Designing a minibinder against a bacterial universal stress protein

The target is a bacterial universal stress protein, with the sequence: MSFQRILIAVDDDPIAAHAADVGIGLARSLQAQVALVHSIDPSPIFTPESGVEATELALRAAQEGARLMADFRAKLPAESHVLQFIPQGAPGDEIVRAAKEWEADLIVVGSHGRRGLTRTLVGSVAEAVMRKSPCPILVVRAKE

The starting minibinder has the sequence: SPPEDAEIYLVWADKDQLRAFRELFAAILERARERGDLASVLRDIVAELERERAEGGRMSVRIRGIESIEDLERLVAFLDELLEE

Folding the sequences together gives this model.
Amino acid sequence: MSFQRILIAVDDDPIAAHAADVGIGLARSLQAQVALVHSIDPSPIFTPESGVEATELALRAAQEGARLMADFRAKLPAESHVLQFIPQGAPGDEIVRAAKEWEADLIVVGSHGRRGLTRTLVGSVAEAVMRKSPCPILVVRAKE
Amino acid sequence: SPPEDAEIYLVWADKDQLRAFRELFAAILERARERGDLASVLRDIVAELERERAEGGRMSVRIRGIESIEDLERLVAFLDELLEE
Repeated sequence: MSFQRILIAVDDDPIAAHAADVGIGLARSLQAQVALVHSIDPSPIFTPESGVEATELALRAAQEGARLMADFRAKLPAESHVLQFIPQGAPGDEIVRAAKEWEADLIVVGSHGRRGLTRTLVGSVAEAVMRKSPCPILVVRAKE
Repeated sequence: SPPEDAEIYLVWADKDQLRAFRELFAAILERARERGDLASVLRDIVAELERERAEGGRMSVRIRGIESIEDLERLVAFLDELLEE
């Protein structure tokens, strides 16, 4: 009974969006349960010297993350239960944590997400996930 | 819109995970045969199969282009061969 709980990492870059579309398409074909995860980078906006500006940036990041999640949630049936995780932390670690806590049996991620590195996976979110994932992984990568 | 040259990698740590992928694509194949058509999610994948090492001691297979039922048959057969190793 594999691939009944599919965790899909979402982000606003094109390859991450394509990976999410692939994951959603699979979930619909399998009638699987879906969880979406988008990690918010906890930049130095929480330093004591940042004040009101740091608070506003944190609120905007949360609102932008929620809007992104809503966009991808809309691609799944309205009546389905779709869990949405918007943690703060390193994306690879937070994806693995969500997979373990929710007991995902498949993780779907894009390569070259936030870092936009070379055609290799070195230092990418996908590399971090592959290192620690509790389950099989589907990676979508941009060629080149 | 998906990138034109996007590649899909199936990444597994052990034979149980590999078998799960094989069963998945076998089920998709049977559905495609019944309908005479491939699911749209697969049409953007280039048909080329290579076994690669991945991070964390995992293994992977790269999928490029599944444009026909025959391509899907080749994928399932390839996964079967890997399971027999």

All structures and binding outcomes here are computer predictions, not measurements.

The starting sequence is the first working design. Its A20, in the first helix, rests against the target's F3. Does the A20N variant show enhanced predicted affinity over the working design? No, it is greatly diminished, and the model cannot place the binder reliably. Asparagine is larger and more polar than alanine, so it probably fits poorly against an aromatic ring that offers its amide no good hydrogen-bonding partner.

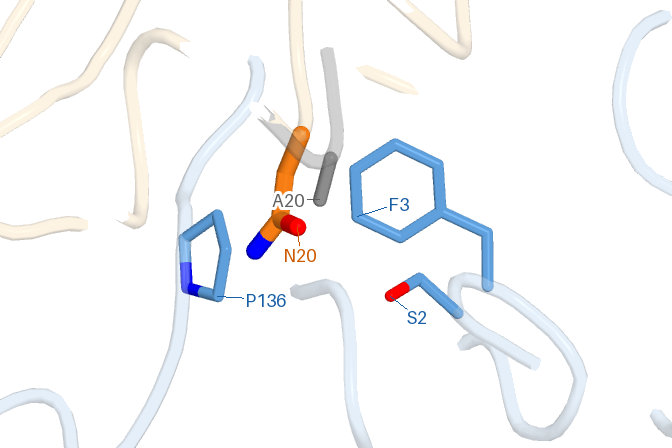
A20N overlaid on the earlier pose near the target's S2, F3 and P136, with the old side chain gray, the new one orange and target residues blue. In every panel, a dashed line is a polar contact in that particular model; some don't hold up in repeat predictions, and the text doesn't count them.

In the binder's first strand, E7 forms a backbone hydrogen bond with the target's R141 and lies against K143. Rank E7L against the working design: which is predicted to bind more strongly? The working design, by a wide margin. The variant has no dependable docking position. Leucine can make the same backbone bond, so the likelier loss is the negative charge beside two positive target residues.

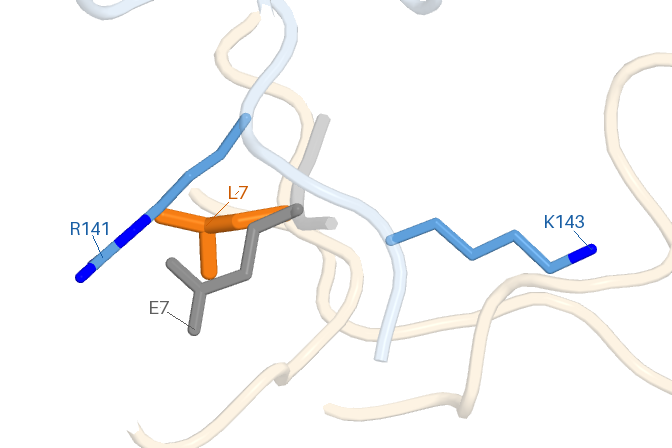
E7L with the target's R141 and K143.

The binder's E55, in the second strand, touches the target's E127 and M130. It forms a salt bridge with R131 but shares the negative charge of E127. True or false: the E55P variant is predicted to bind less tightly than the working design. False; it is predicted to bind more tightly, and E55P is carried forward. Proline contacts the target's L117, E127, M130 and R131. A snug fit for its compact ring, together with relief from repulsion, may outweigh the lost salt bridge.

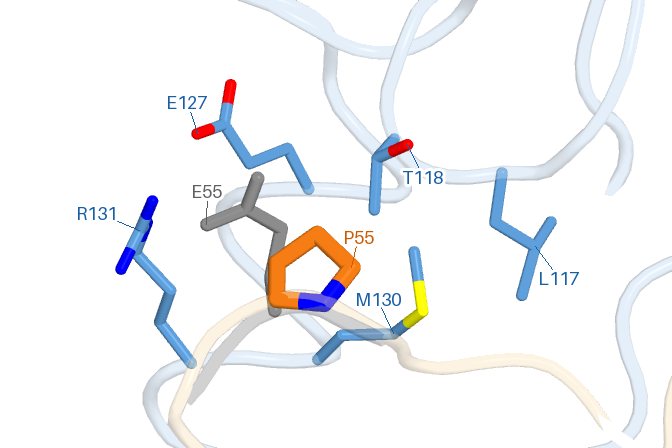
E55P with the target's L117, T118, E127, M130 and R131.

F21, in the binder's first helix, nestles among the target's F3, L106 and P136. Does F21R enhance predicted affinity over the working design? No, it falls steeply, and no convincing complex emerges. All three target residues are nonpolar, so arginine would probably bury a charge with nothing to balance it, while giving up the broad packing surface of the ring.

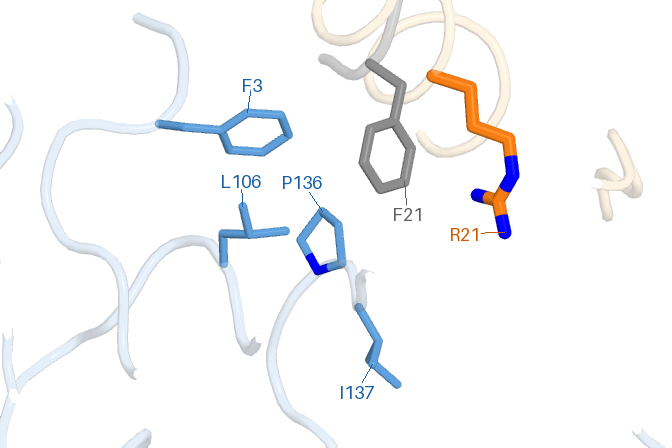
F21R overlaid on the earlier pose near the target's F3, L106, P136 and I137.

On the same binder helix, L24 contacts the target's F3 and L30. Which ranks higher for predicted binding, L24Y or the working design? The variant appears stronger, so L24Y joins E55P in the working design. Tyrosine keeps both contacts, reaches the target's L26, and hydrogen bonds to S29 and the L26 backbone. The binder's I28 also gains contact with L30. The site seems to suit a ring that extends the nonpolar packing while its hydroxyl finds polar partners.

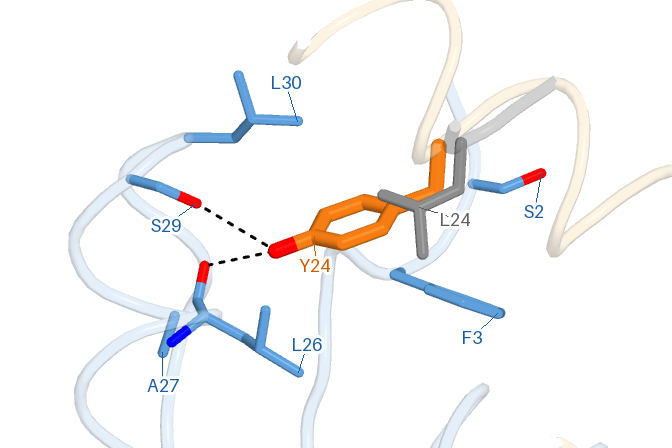
L24Y with the target's F3, L26, S29 and L30.

The binder's E4 sits in the opening loop and makes no lasting contact with the target. True or false: E4D weakens predicted binding relative to the working design. False; the two are predicted to bind about equally, and E4 stays. Aspartate also remains clear of the target. Shortening the side chain while keeping its charge probably matters little here.

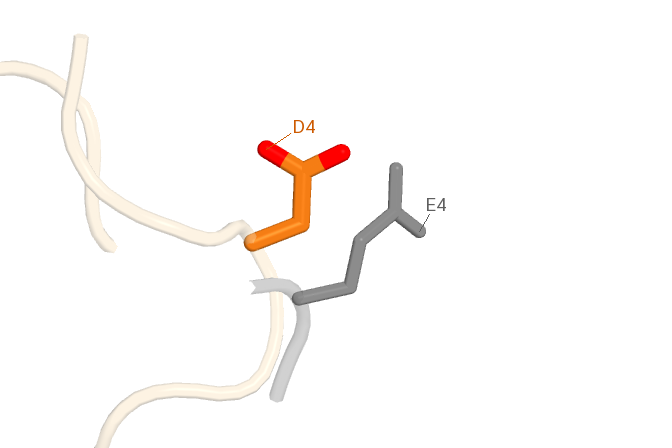
E4D, with no target residue near enough to be drawn.

In the working design, P55 lies against the target's L117, E127 and M130. Does the P55L variant show enhanced predicted affinity? No, it is sharply diminished, and the binder's placement becomes uncertain. Leucine is uncharged too, so removing the original glutamate's charge seems insufficient to explain the gain from proline. Its compact shape, or the way it restrains the backbone, may be what counts.

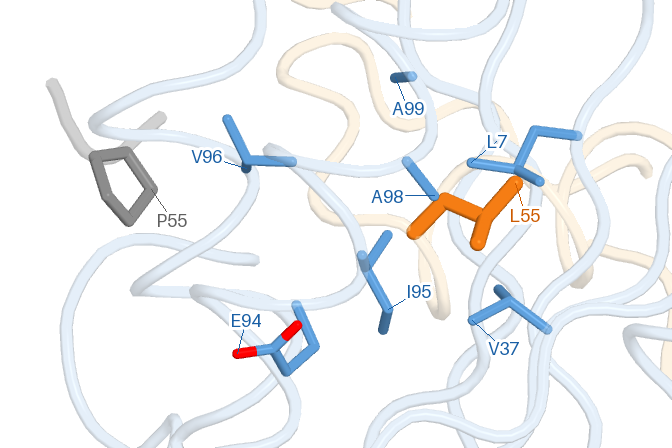
P55L overlaid on the earlier pose, with the target's L7, V37, E94, I95, V96, A98 and A99 drawn.

Y9, in the binder's first strand, makes a backbone hydrogen bond with the target's V139, and its ring meets G116, L117 and R141. Rank Y9R against the working design: which is expected to hold the target more strongly? The working design, by far. Arginine keeps the backbone bond but loses the ring's packing and puts a positive charge near R141, both plausible penalties. The binder's E7 gains contact with R141, but its I28, R31 and V41 lose their links to the target's L30, S29 and G25, respectively.

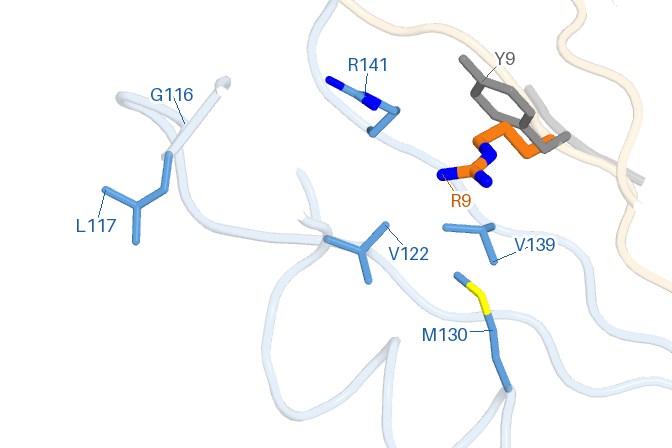
Y9R with the target's G116, L117, V122, M130, V139 and R141.

Y9H puts a different ring in place of the same tyrosine, beside the target's G116, L117 and R141. True or false: this variant is predicted to bind less tightly than the working design. True, and much less tightly. Histidine retains the V139 backbone bond and touches L117 and R141, but not G116, and the binder's R58 loses contact with the target's I137. A smaller, more polar ring probably covers this surface less well.

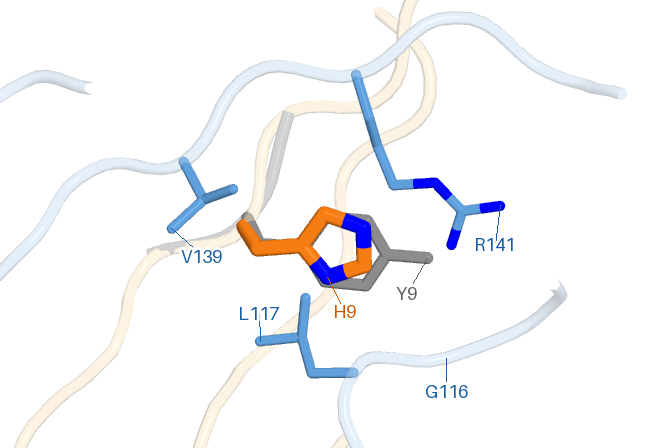
Y9H with the target's G116, L117, V139 and R141.

Next door on the binder's strand, I8 sits against the target's V22 and L138. Does I8R raise predicted affinity above that of the working design? No, it lowers it drastically, leaving no trustworthy binding arrangement. A long, charged side chain is probably hard to accommodate between two nonpolar residues where isoleucine fits closely.

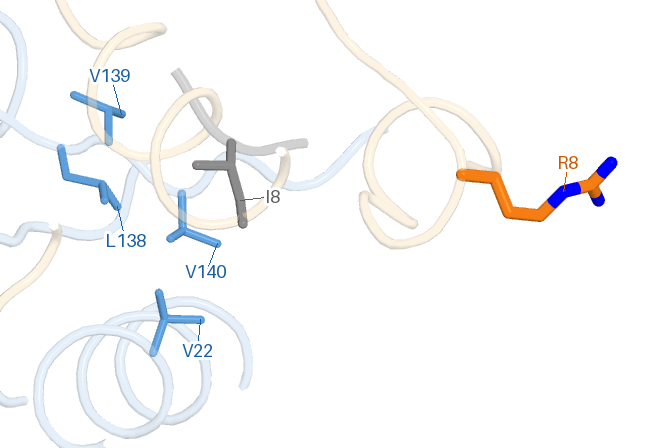
I8R overlaid on the earlier pose near the target's V22, L138, V139 and V140.

Y9S replaces the binder ring that touches the target's G116, L117 and R141 with a short side chain that still bears a hydroxyl. Which is predicted to bind more strongly, this variant or the working design? The working design, by a large margin. At this position only the backbone bond to V139 survives. Strand pairing and a hydroxyl evidently cannot stand in for the bulk of tyrosine.

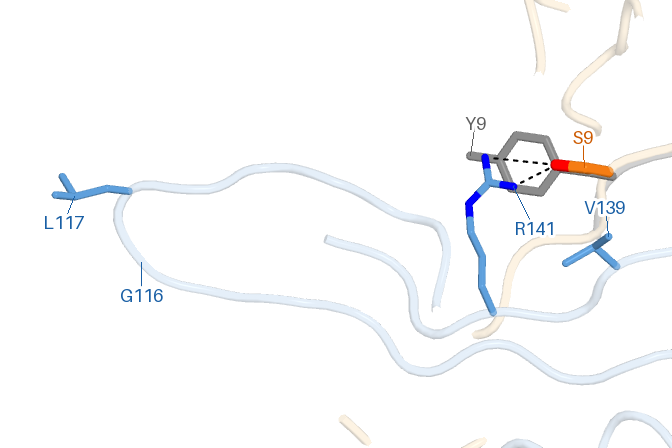
Y9S with the target's G116, L117, V139 and R141.

E84, in the binder's third helix, has no persistent contact with the target. True or false: the E84A variant is expected to bind less tightly than the working design. False; predicted binding is tighter, and the working design now carries E55P, L24Y and E84A. Alanine makes no lasting contact either, so the interface contacts do not explain the gain.

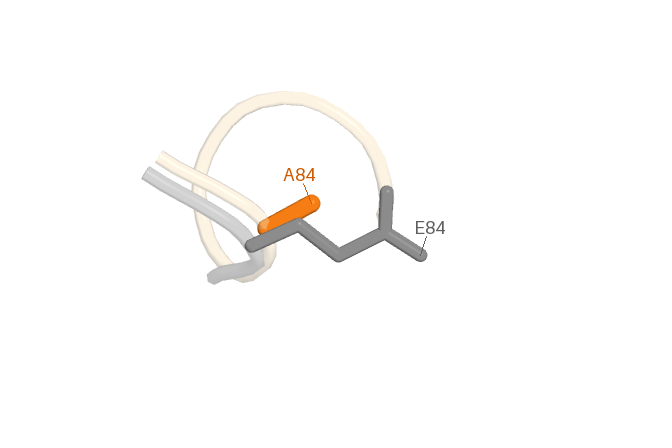
E84A, with no target residue within drawing range.

In this working design, Y9 keeps its backbone bond to the target's V139 and leans on R141. Does the Y9L variant show enhanced predicted affinity? No, it is diminished. Leucine preserves the bond and touches both V139 and R141. The target's R141 also gains a contact with the binder's E7 and a salt bridge with its E52, while the binder's R58 loses the target's I137. The drop is milder than with arginine, histidine or serine, though measured against a different working design. Nonpolar bulk may partly substitute for tyrosine's broad ring.

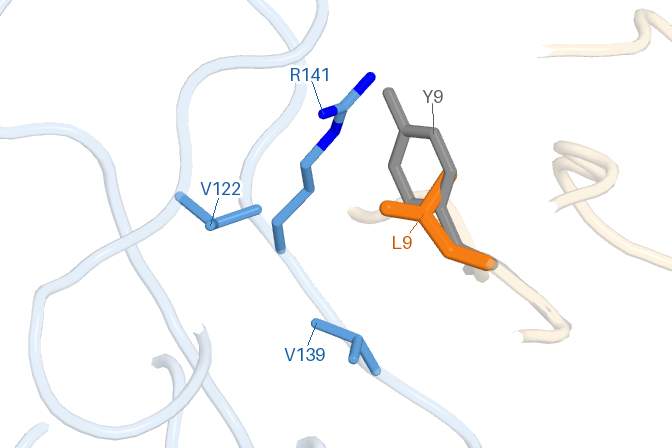
Y9L with the target's V122, V139 and R141.

V41, in the binder's second helix, meets the target's V22 and G25. Rank V41A against the working design: which has the stronger predicted binding? The working design does. Alanine reaches only V22, and farther away the binder's D5 loses its backbone bond to the target's K143, as does E7 its contact with that residue. Glycine has no side chain, so the binder probably needs more than a methyl group to fill the space over G25.

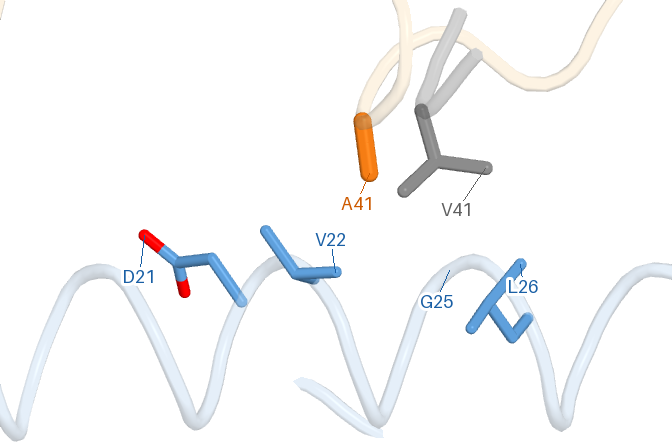
V41A with the target's D21, V22, G25 and L26.

The binder's E23 belongs to the first helix but does not consistently touch the target. True or false: E23D loosens predicted binding compared with the working design. True, the variant is predicted to bind less tightly. Aspartate only grazes the target's M1, which hardly explains the loss. It is generally less favorable in helices than glutamate, so it may unsettle the helix carrying the binder's A20, F21 and Y24.

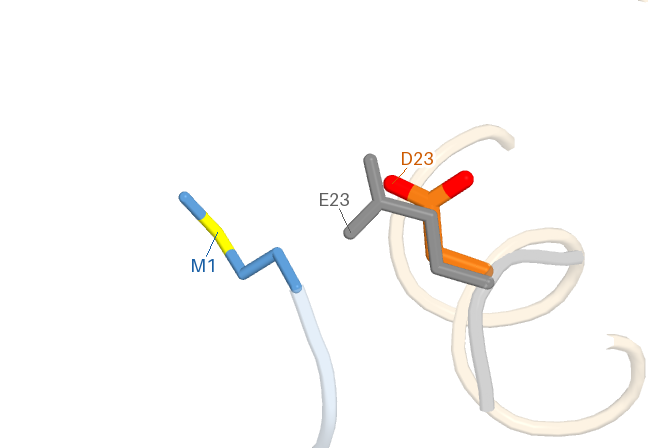
E23D with the target's M1.

I8L swaps the binder's isoleucine, which contacts the target's V22 and L138, for its isomer. Is predicted affinity enhanced over the working design? No, it is much reduced. The binder shifts on the target, and leucine only brushes L106, I137 and L138. The binder's E7, L10 and A20 lose contact with the target's K143, L138 and F3, respectively. Since both arginine and leucine fare badly, shape probably matters as well as polarity: isoleucine branches next to the backbone, which suits a strand.

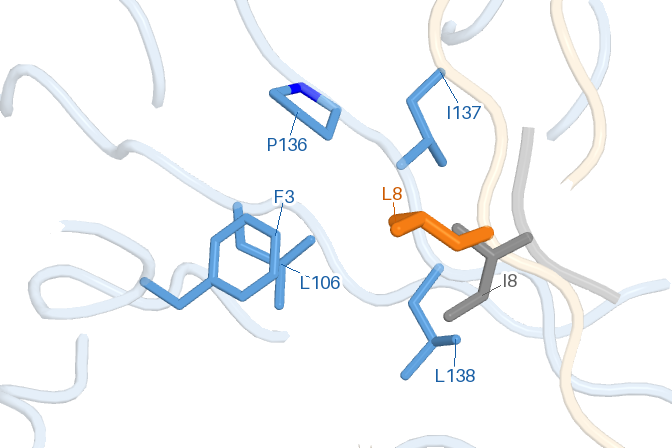
I8L with the old binder overlaid on the new pose, near the target's F3, L106, P136, I137 and L138.

V41F places an aromatic ring where the binder's valine touches the target's V22 and G25. Which is predicted to bind more strongly, the variant or the working design? The working design. Phenylalanine contacts G25, L26 and S29 but leaves V22, and the binder's D5 loses its backbone bond to the target's K143. With alanine also unfavorable, this site seems to call for an intermediate size.

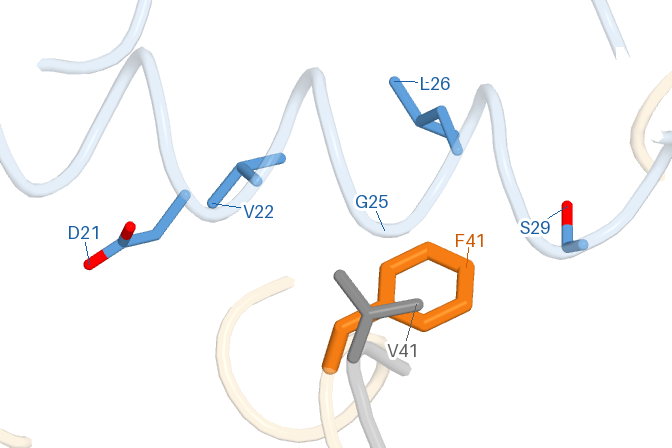
V41F with the target's D21, V22, G25, L26 and S29.

The best design overall combines L24Y, E55P and E84A. It has a confidently modelled interface and is predicted to bind far better than the starting design. Its sequence is: SPPEDAEIYLVWADKDQLRAFREYFAAILERARERGDLASVLRDIVAELERERAPGGRMSVRIRGIESIEDLERLVAFLDELLAE

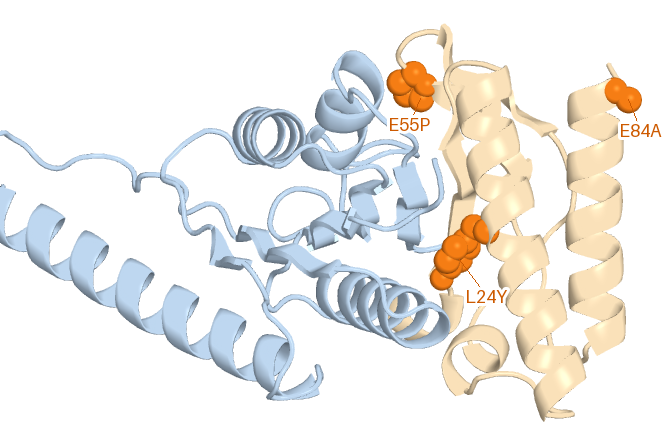
The whole final complex, with the target pale blue, the binder pale orange and the side chains that differ from the start as orange spheres.

The predictions favor a binder that pairs a strand with the target's I137 to K143 stretch, using backbone hydrogen bonds from D5, E7, Y9 and V11. Side chains matter along this strand too: glutamate at 7 for the target's R141, isoleucine at 8 for V22 and L138, and tyrosine at 9 against R141. The binder's L10, V11, Q17 and R58 add contacts across the target's M130 to L138 region, although none was varied.

Around the target's F3, the predictions favor a small alanine at binder position 20, phenylalanine at 21, and a tyrosine at 24 that also reaches L26 and L30. They prefer a medium-sized valine at 41, over the target's V22 and G25, and proline at 55, beside its E127, M130 and R131. Glutamate at 23 and alanine at 84 are favored for reasons the contacts do not reveal. The changes to avoid are charged or polar groups in the nonpolar sites, a positive charge beside the target's R141, loss of the acid at binder position 7, and changes of size or branching at 8, 9, 41 and 55, even when the replacement is nonpolar.